# A nanobody against a Bacillota protein with a protein kinase II-like association domain

The target was a Bacillota protein with a protein kinase II-like association domain, possibly represented here by a single domain.

Target sequence: MNQAQIIACEERLRKAMLSSNVEVLNELIADDLLFVNQSGQIISKEADIEVHRSGNLKITKIDILEQKIRQMEKSAVTVTRVSISGTFGTESFVGELCYTRVWEYRMGNWKVVSAHCSTVT

Starting nanobody, numbered sequentially along the chain: EVQLVESGGGLVQPGGSLTLSCAASGFTFSLARMAWYRQAPGKKRELVAGISYDGITNYMDSVKGRFTISRDNAKNSVYLQMNSLRAEDTAVYYCAAKQIFGFGREYWGQGTLVTVSS

Computed backbone of the complex, before any changes:
């Protein structure tokens, strides 16, 4: 199974998060996103992008520690464990997060349609 | 500096009503989950009501239909309307906040006392 497209999508997403590139985030994230953050909150696409647009979230590092991919015909599941640091509002953070993302091929583009994030101690 | 300041506690008769307020500062209120907890003497702190950043509410069973949590993002405030109060609602009530992109840090107010007695 050729996973190169999904690896490229994950890398595009990582870079867009690092640079707060709202245009690329808007392209990669489905309008009907179902996202559960590391605190168990359900987050809309609009809220996820707004933290970048407003400058409330500033990510300074995302290093991939482990990545696994299961690709199906028109979908893929990624599990990406990262070391991440930055600021949210006035709070600095550093730690490890593990993302499970579901990607779906829609009209010639891969989009994140669902994600779940958890902290790694 | 994050601050959560509760007000509105006091002494009330059974069947009465109170409105608690919590004024927040030092974080992005509109992107935080807000909650009310309470702790009675000799008991563990328990979640009373929560409200997500986008206004979805949840309640403990014993307060459903009697208490209403709400938020006003323009005033950086969360409220607890408490109706049909009972003696078992007597506790210190705490406002709490958790940001949607933090690493699990939860912020707490100092609490406000609610006493329900004849």
């Amino acid at each position: 199974m050729n996973q190169a497209q999904i690896i490229a999508c994950e890398e595009r997403l990582r870079k867009a998060m690092l640079s707060s590139n709202v245009e690329v985030l808007n392209e990669l994230i489905a309008d009907d996103l179902l996202f559960v953050n590391q605190s168990g909150q359900i987050i809309s696409k609009e809220a996820d992008i707004e933290v970048h647009r407003s400058g409330n979230l500033k990510i300074t590092k995302i290093d991939i520690l482990e990545q696994k991919i299961r690709q199906m015909e028109k979908s893929a599941v990624t599990v990406t464990r990262v070391s991440i640091s930055g600021t949210f509002g006035t709070e600095s953070f550093v730690g490890e997060l593990c993302y499970t993302r579901v990607w779906e091929y829609r009209m010639g583009n891969w989009k994140v349609v669902s994600a779940h994030c958890s902290t790694v101690t | 500096e994050v601050q959560l300041v509760e007000s509105g506690g006091g002494l009330v008769q059974p069947g009465g009503s109170l409105t608690l307020s919590c004024a927040a500062s030092g974080f992005t209120f509109s992107l935080a989950r807000m909650a009310w907890y309470r702790q009675a003497p000799g008991k563990k702190r328990e979640l009373v009501a929560g409200i997500s950043y986008d206004g979805i509410t949840n309640y403990m069973d014993s307060v459903k239909g009697r208490f209403t949590i709400s938020r006003d993002n323009a005033k950086n405030s969360v409220y607890l309307q408490m109706n049909s109060l009972r003696a078992e609602d007597t506790a210190v009530y705490y406002c709490a906040a958790k940001q949607i992109f933090g690493f699990g840090r939860e912020y707490w107010g100092q609490g406000t006392l609610v006493t329900v007695s004849s």

All structures and changes in binding described here were predicted by computation, and none was measured at the bench.

## CDR2 and CDR3 beside the target's N37–A47 stretch

The first step, Y53→S in the nanobody's CDR2, made predicted binding far weaker. The tyrosine had rested against target I43 and A47 and hydrogen-bonded to S44, including its backbone. Serine keeps a hydroxyl but is probably too short to do the same job. The variant could not be placed reliably on the target, and Y53 stayed.

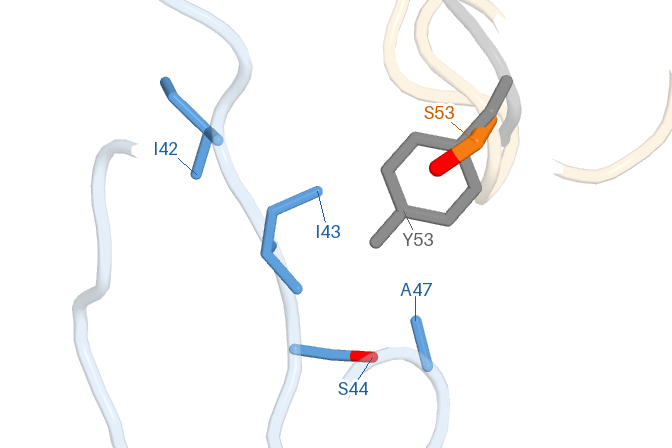
Binder Y53→S, with the old side chain gray, the new one orange, and target I42, I43, S44 and A47 blue. These views use one predicted model apiece and draw its polar contacts as dashes; the text counts only contacts that most of the models share.

Q99→E/I100→V in CDR3 also ranked far worse than the start. Binder Q99 had leaned on target F88, while I100 had touched target Q41, I43 and V51 and bonded through its backbone to N37. No dependable complex emerged. A charge beside an aromatic ring or a smaller hydrophobic side chain could each have been costly.

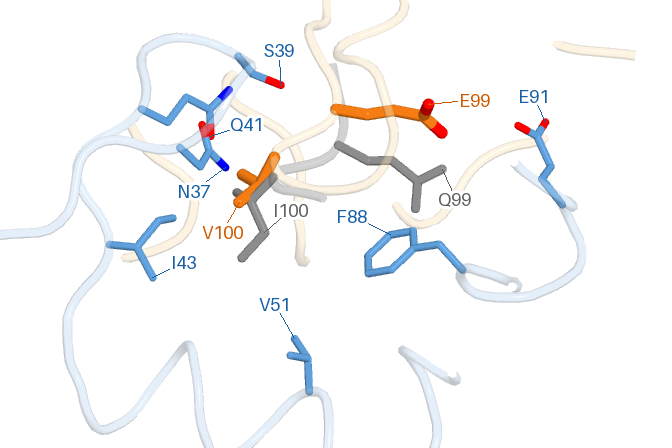
Binder Q99→E/I100→V near target N37, Q41, I43, V51 and F88.

With K98→Q, also in CDR3, predicted affinity was higher. Lysine had simply lain against target S39, whereas glutamine also hydrogen-bonded to it. The backbone of binder Q99 gained a bond to target Q41, although binder I100 lost contact with that residue. A neutral amide seems the better partner for this small polar site, and Q98 was carried forward.

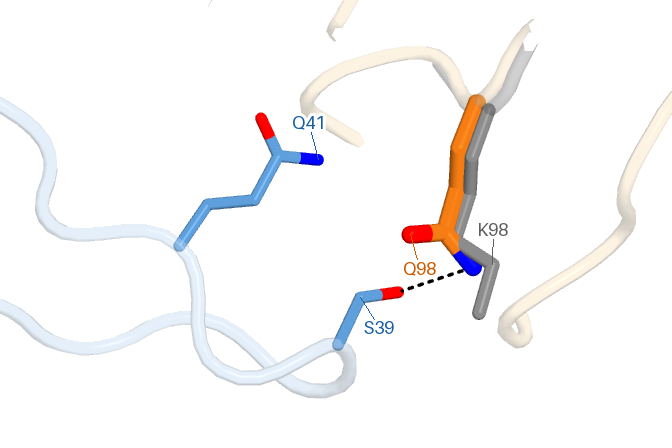
Binder K98→Q beside target S39 and Q41.

Further along the loop, G102→P was predicted to bind more weakly than the best design so far. Glycine's backbone hydrogen bond to target Q38 gave way to a proline contact with target L97. Proline has no amide hydrogen and restricts the backbone, so it probably could not support the arrangement that glycine allowed.

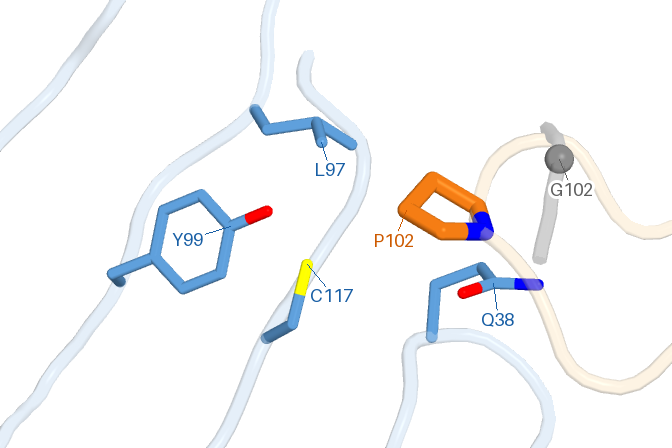
Binder G102→P with target Q38, L97, Y99 and C117.

## CDR1 and CDR3 around target F88

T28→N/I100→H, pairing a CDR1 substitution with one in CDR3, sent computed binding sharply down. Binder position 28 traded a hydrogen bond to target N56 for contact with F88. Histidine kept the backbone bond to target N37 and the I43 contact, added another bond to N37 and reached F88. Elsewhere, however, binder G102 lost its bond to target Q38, and binder R105 its salt bridge to target E91. The new contacts may have come at the price of displacing CDR3, though neither substitution was tested alone.

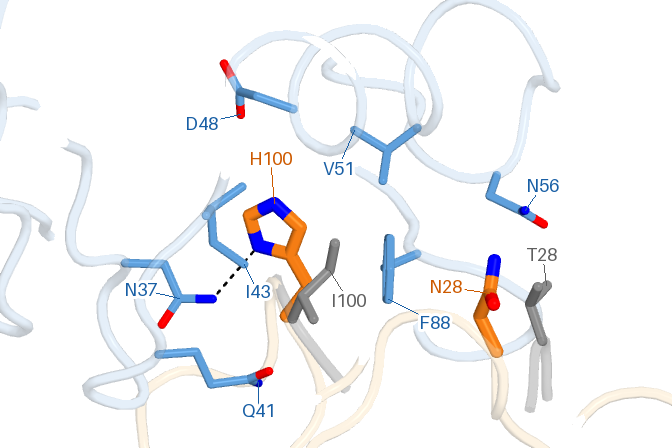
Binder T28→N/I100→H among target N37, I43, N56 and F88.

T28→P/L31→F, both in CDR1, ranked better. Proline gave up the hydrogen bond to target N56 but settled against N56, F88 and G89. Leucine had only grazed target V51 and N56, whereas phenylalanine met both, along with E50 and F88. Close nonpolar contact apparently outweighed the lost bond, and both substitutions joined Q98 in the best design so far.

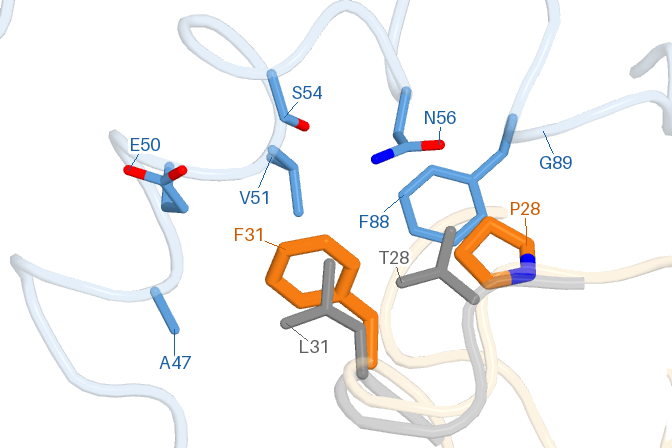
Binder T28→P/L31→F with target E50, V51, N56, F88 and G89.

Predicted binding was stronger again after Q99→F/I100→L in CDR3. Phenylalanine lay against target E91 as well as F88, with its backbone bonded to Q41. Leucine preserved the bond to target N37 and the I43 contact while adding Q41. Next door, binder F101 gained target I43 and V51 and left F93, while in CDR1, G26 lost a backbone bond to target T90 and F31 drew away from target N56. The pair plausibly seated CDR3 better on this hydrophobic surface. The credit could not be divided, and both were kept.

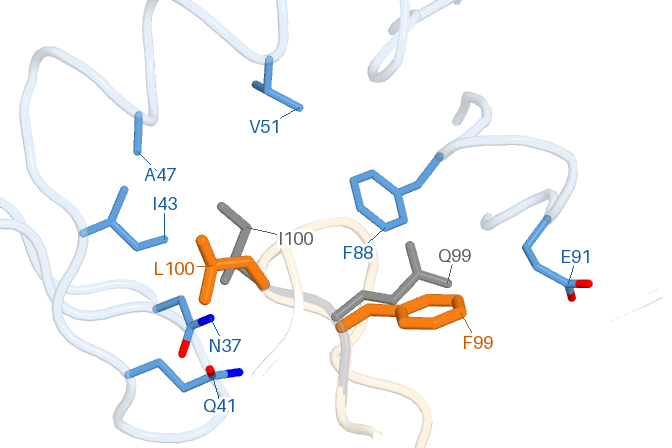
Binder Q99→F/I100→L with target N37, Q41, I43, F88 and E91.

F99→M/F103→N left predicted affinity about the same. Methionine retained the backbone bond to target Q41 and the F88 contact, but not E91. Binder F103 had covered target I84, F93 through L97, and T119, whereas asparagine merely brushed Q38, S92 and F93. The salt bridge from binder R105 went too. The contacts did not explain why so much loss cost so little, and the pair was not adopted.

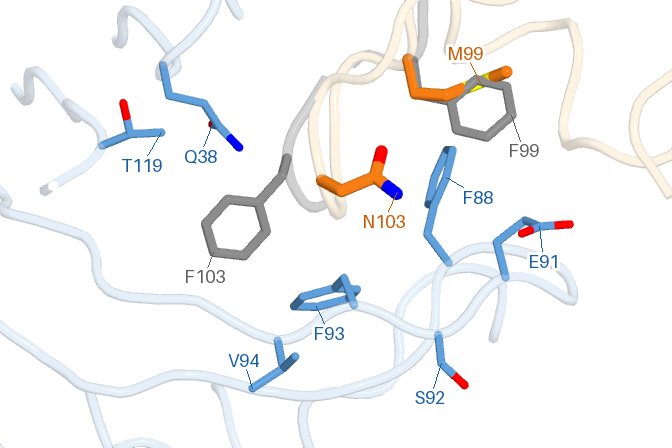
Binder F99→M/F103→N near target Q38, F88, E91, F93 and T119.

## The surface from target I43 to L57

Back in CDR2, Y53→L ranked far worse than the best design so far. Leucine only skimmed target Q41 and A47, losing the I43 contact and the bonds to S44. Binder Q98 also lost its bond to target S39. Together with the serine result, this suggested that neither a hydroxyl nor hydrophobic bulk was enough alone, and that the site favored tyrosine's combination of the two.

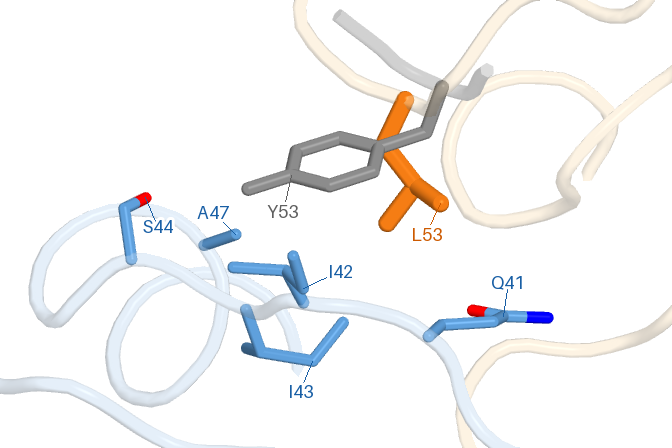
Binder Y53→L beside target Q41, I43, S44 and A47.

The Y53→Q/F101→L variant was predicted to bind far more weakly. Besides removing the tyrosine, it took away the CDR3 ring that had touched target I43, D48, V51, L57 and F88. There was no trustworthy placement to inspect. Since replacing binder Y53 alone had already been so costly, this step said little about leucine at 101.

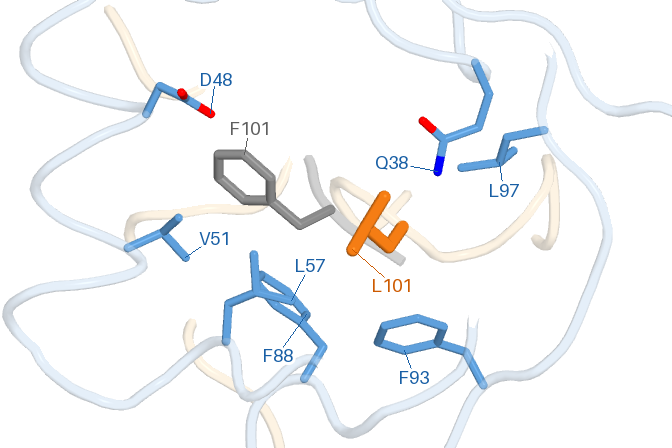
Binder F101→L among target D48, V51, L57 and F88.

Computed binding went down steeply with F31→H/R33→Y in CDR1. Histidine kept the contacts with target E50, V51 and F88 and even hydrogen-bonded to N56, but tyrosine scarcely reached target Q41, where arginine had rested. Binder F99 and L100 also lost their hold on target Q41, and binder Q98 its bond to target S39. Disruption around that strand is a plausible cause, although either substitution could have started it.

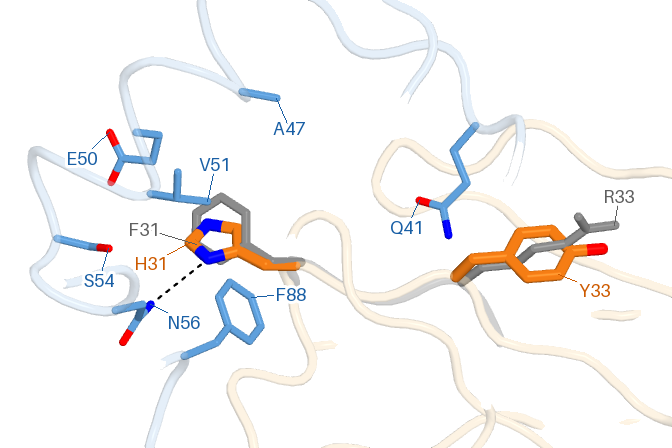
Binder F31→H/R33→Y with target Q41, E50, V51, N56 and F88.

Another CDR1 pair, P28→W/R33→T, gave a much lower predicted affinity. Proline had fitted against target N56, F88 and G89, and arginine against Q41. Tryptophan may have been too bulky or threonine too short, but the modelled complex was too uncertain to tell.

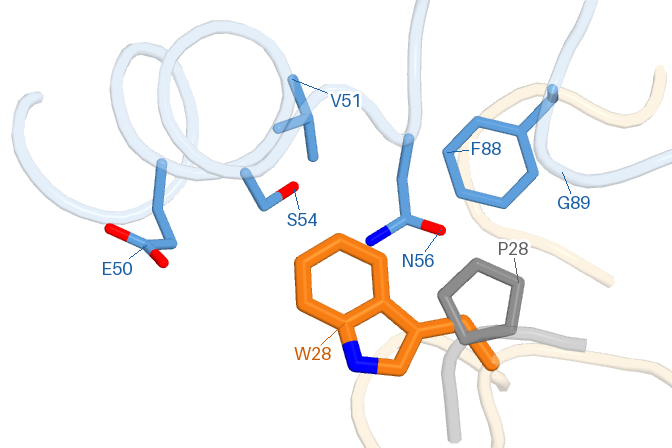
Binder P28→W near target N56, F88 and G89.

## The patch between target V51 and F88

F101→Y in CDR3 ranked about level with the best design so far. The ring still met target I43, V51, L57 and F88, and the contact with D48 became a hydrogen bond. That bond may only have repaid the cost of taking the new hydroxyl out of water. Binder F101 was retained.

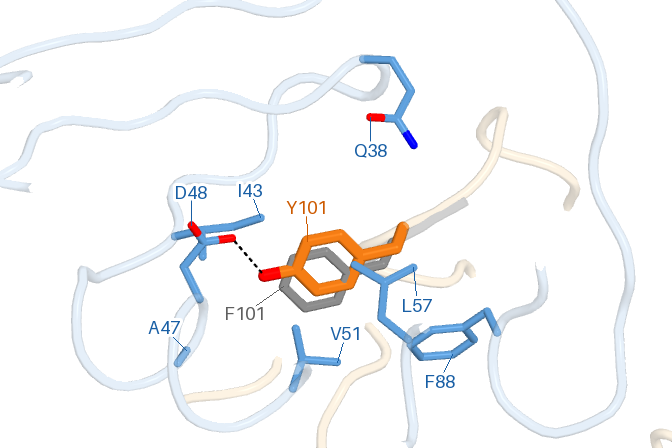
Binder F101→Y with target I43, D48, V51, L57 and F88.

In CDR1, F31→I made predicted binding much weaker. Isoleucine held on to target V51 and F88 but did not reach E50. Binder P28 lost target G89, and the hydrogen bonds from binder Q98 and F99 to target S39 and Q41 disappeared. The flat ring may therefore have helped set how both loops sat on the target.

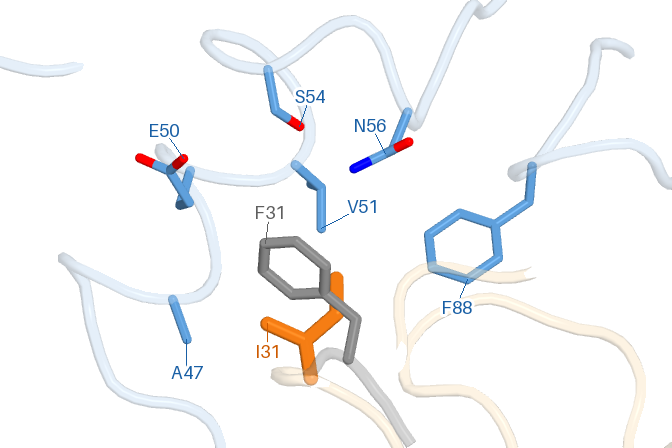
Binder F31→I beside target E50, V51 and F88.

P28→I/F31→I likewise ranked far worse. It replaced both CDR1 rings that had touched target F88, and no credible binding arrangement was found. Isoleucine at binder position 31 had done great harm alone, so the effect of losing the proline remained unknown.

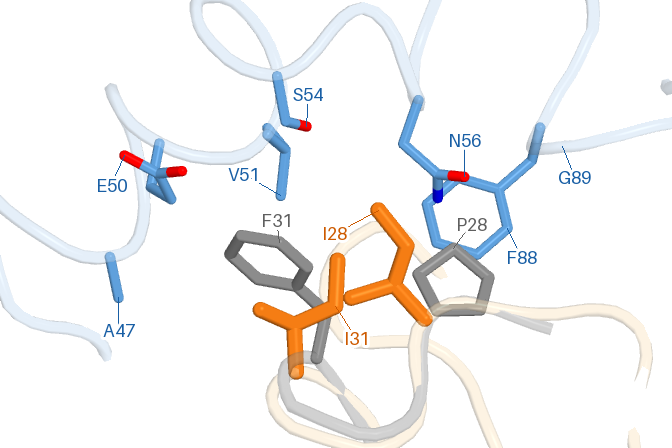
Binder P28→I/F31→I with target E50, V51, N56, F88 and G89.

Predicted affinity was lower with F31→L, a return to the starting residue. Leucine touched target V51 and F88 but missed E50, and binder Q98 again lost its bond to target S39. This isolated a real contribution from phenylalanine in the current design. The penalty was milder than with isoleucine, perhaps because leucine branches further from the backbone and left binder F99's bond to target Q41 intact.

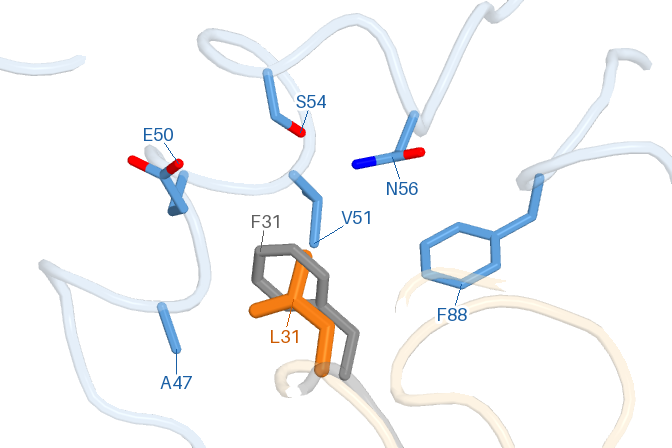
Binder F31→L beside target E50, V51 and F88.

With F101→M in CDR3, computed binding went down. Methionine kept target V51, L57 and F88 but lost I43 and D48, and binder R105 no longer paired with target E91. A thin, flexible chain apparently could not span this patch as the phenylalanine and tyrosine rings had.

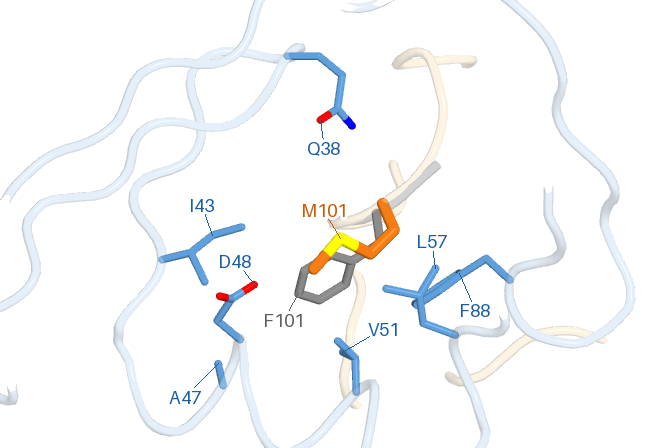
Binder F101→M among target I43, D48, V51, L57 and F88.

## The flanks at target F93 and S44

G26→S/F103→R, in CDR1 and CDR3, was predicted to bind more weakly. Serine, like glycine, hardly met target T90. Arginine left most of phenylalanine's broad footprint, lying against target E91 and F93 and bonding to the backbone of S92. The earlier asparagine variant had shed that footprint with little cost, so lost contact alone was an unconvincing explanation. Arginine's charge or length, or the loss of glycine's flexibility, may have mattered.

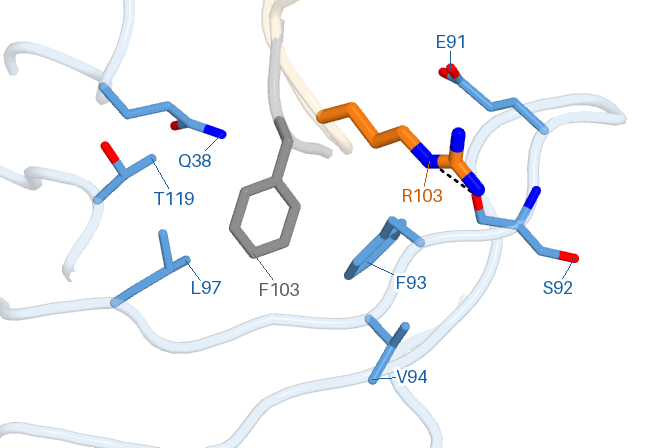
Binder F103→R near target E91, S92, F93, L97 and T119.

G26→H/Y53→W ranked far worse. Histidine remained at the fringe of target T90. Tryptophan kept target A47 and bonded to the backbone of I42, but lost I43 and the bonds to S44. Given the other results at binder position 53, tryptophan was the likelier cause, though this step did not isolate it.

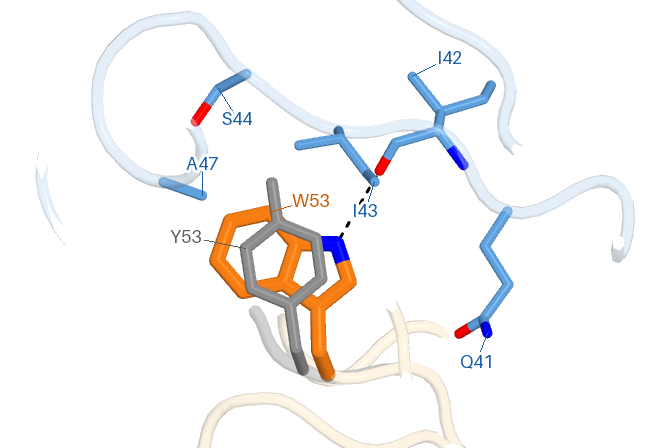
Binder Y53→W with target I42, I43, S44 and A47.

## The interface as a whole

The best design overall carried T28→P/L31→F/K98→Q/Q99→F/I100→L. It ranked far better than the start, and its interface was predicted with confidence.

Final sequence: EVQLVESGGGLVQPGGSLTLSCAASGFPFSFARMAWYRQAPGKKRELVAGISYDGITNYMDSVKGRFTISRDNAKNSVYLQMNSLRAEDTAVYYCAAQFLFGFGREYWGQGTLVTVSS

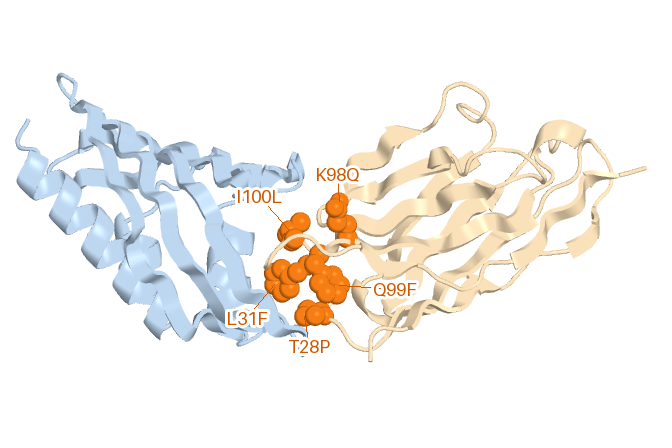
The final complex, with the target pale blue, the binder pale orange and the side chains that differ from the start as orange spheres.

The predictions favored a binder that covered target I43, V51 and F88 with nonpolar side chains. That meant phenylalanine at binder position 31 and phenylalanine or tyrosine at 101. Binder P28, F99 and L100 supported this core, although each arrived as part of a pair and methionine appeared tolerable at 99.

Around the core, the favored polar contacts ran from binder Y53 to target S44, from binder Q98 to target S39, and from the CDR3 backbone to target N37, Q38 and Q41, with glycine preferred to proline at binder position 102. Binder F103 and the R105 salt bridge seemed less essential than they looked.

The clearest things to avoid in the binder, on these predictions, were replacing Y53 and putting aliphatic side chains at 31 or 101. Replacing R33 also accompanied large predicted losses, but was never tested alone. An added hydrogen bond was no guarantee of a better rank, particularly when existing contacts were lost along the way.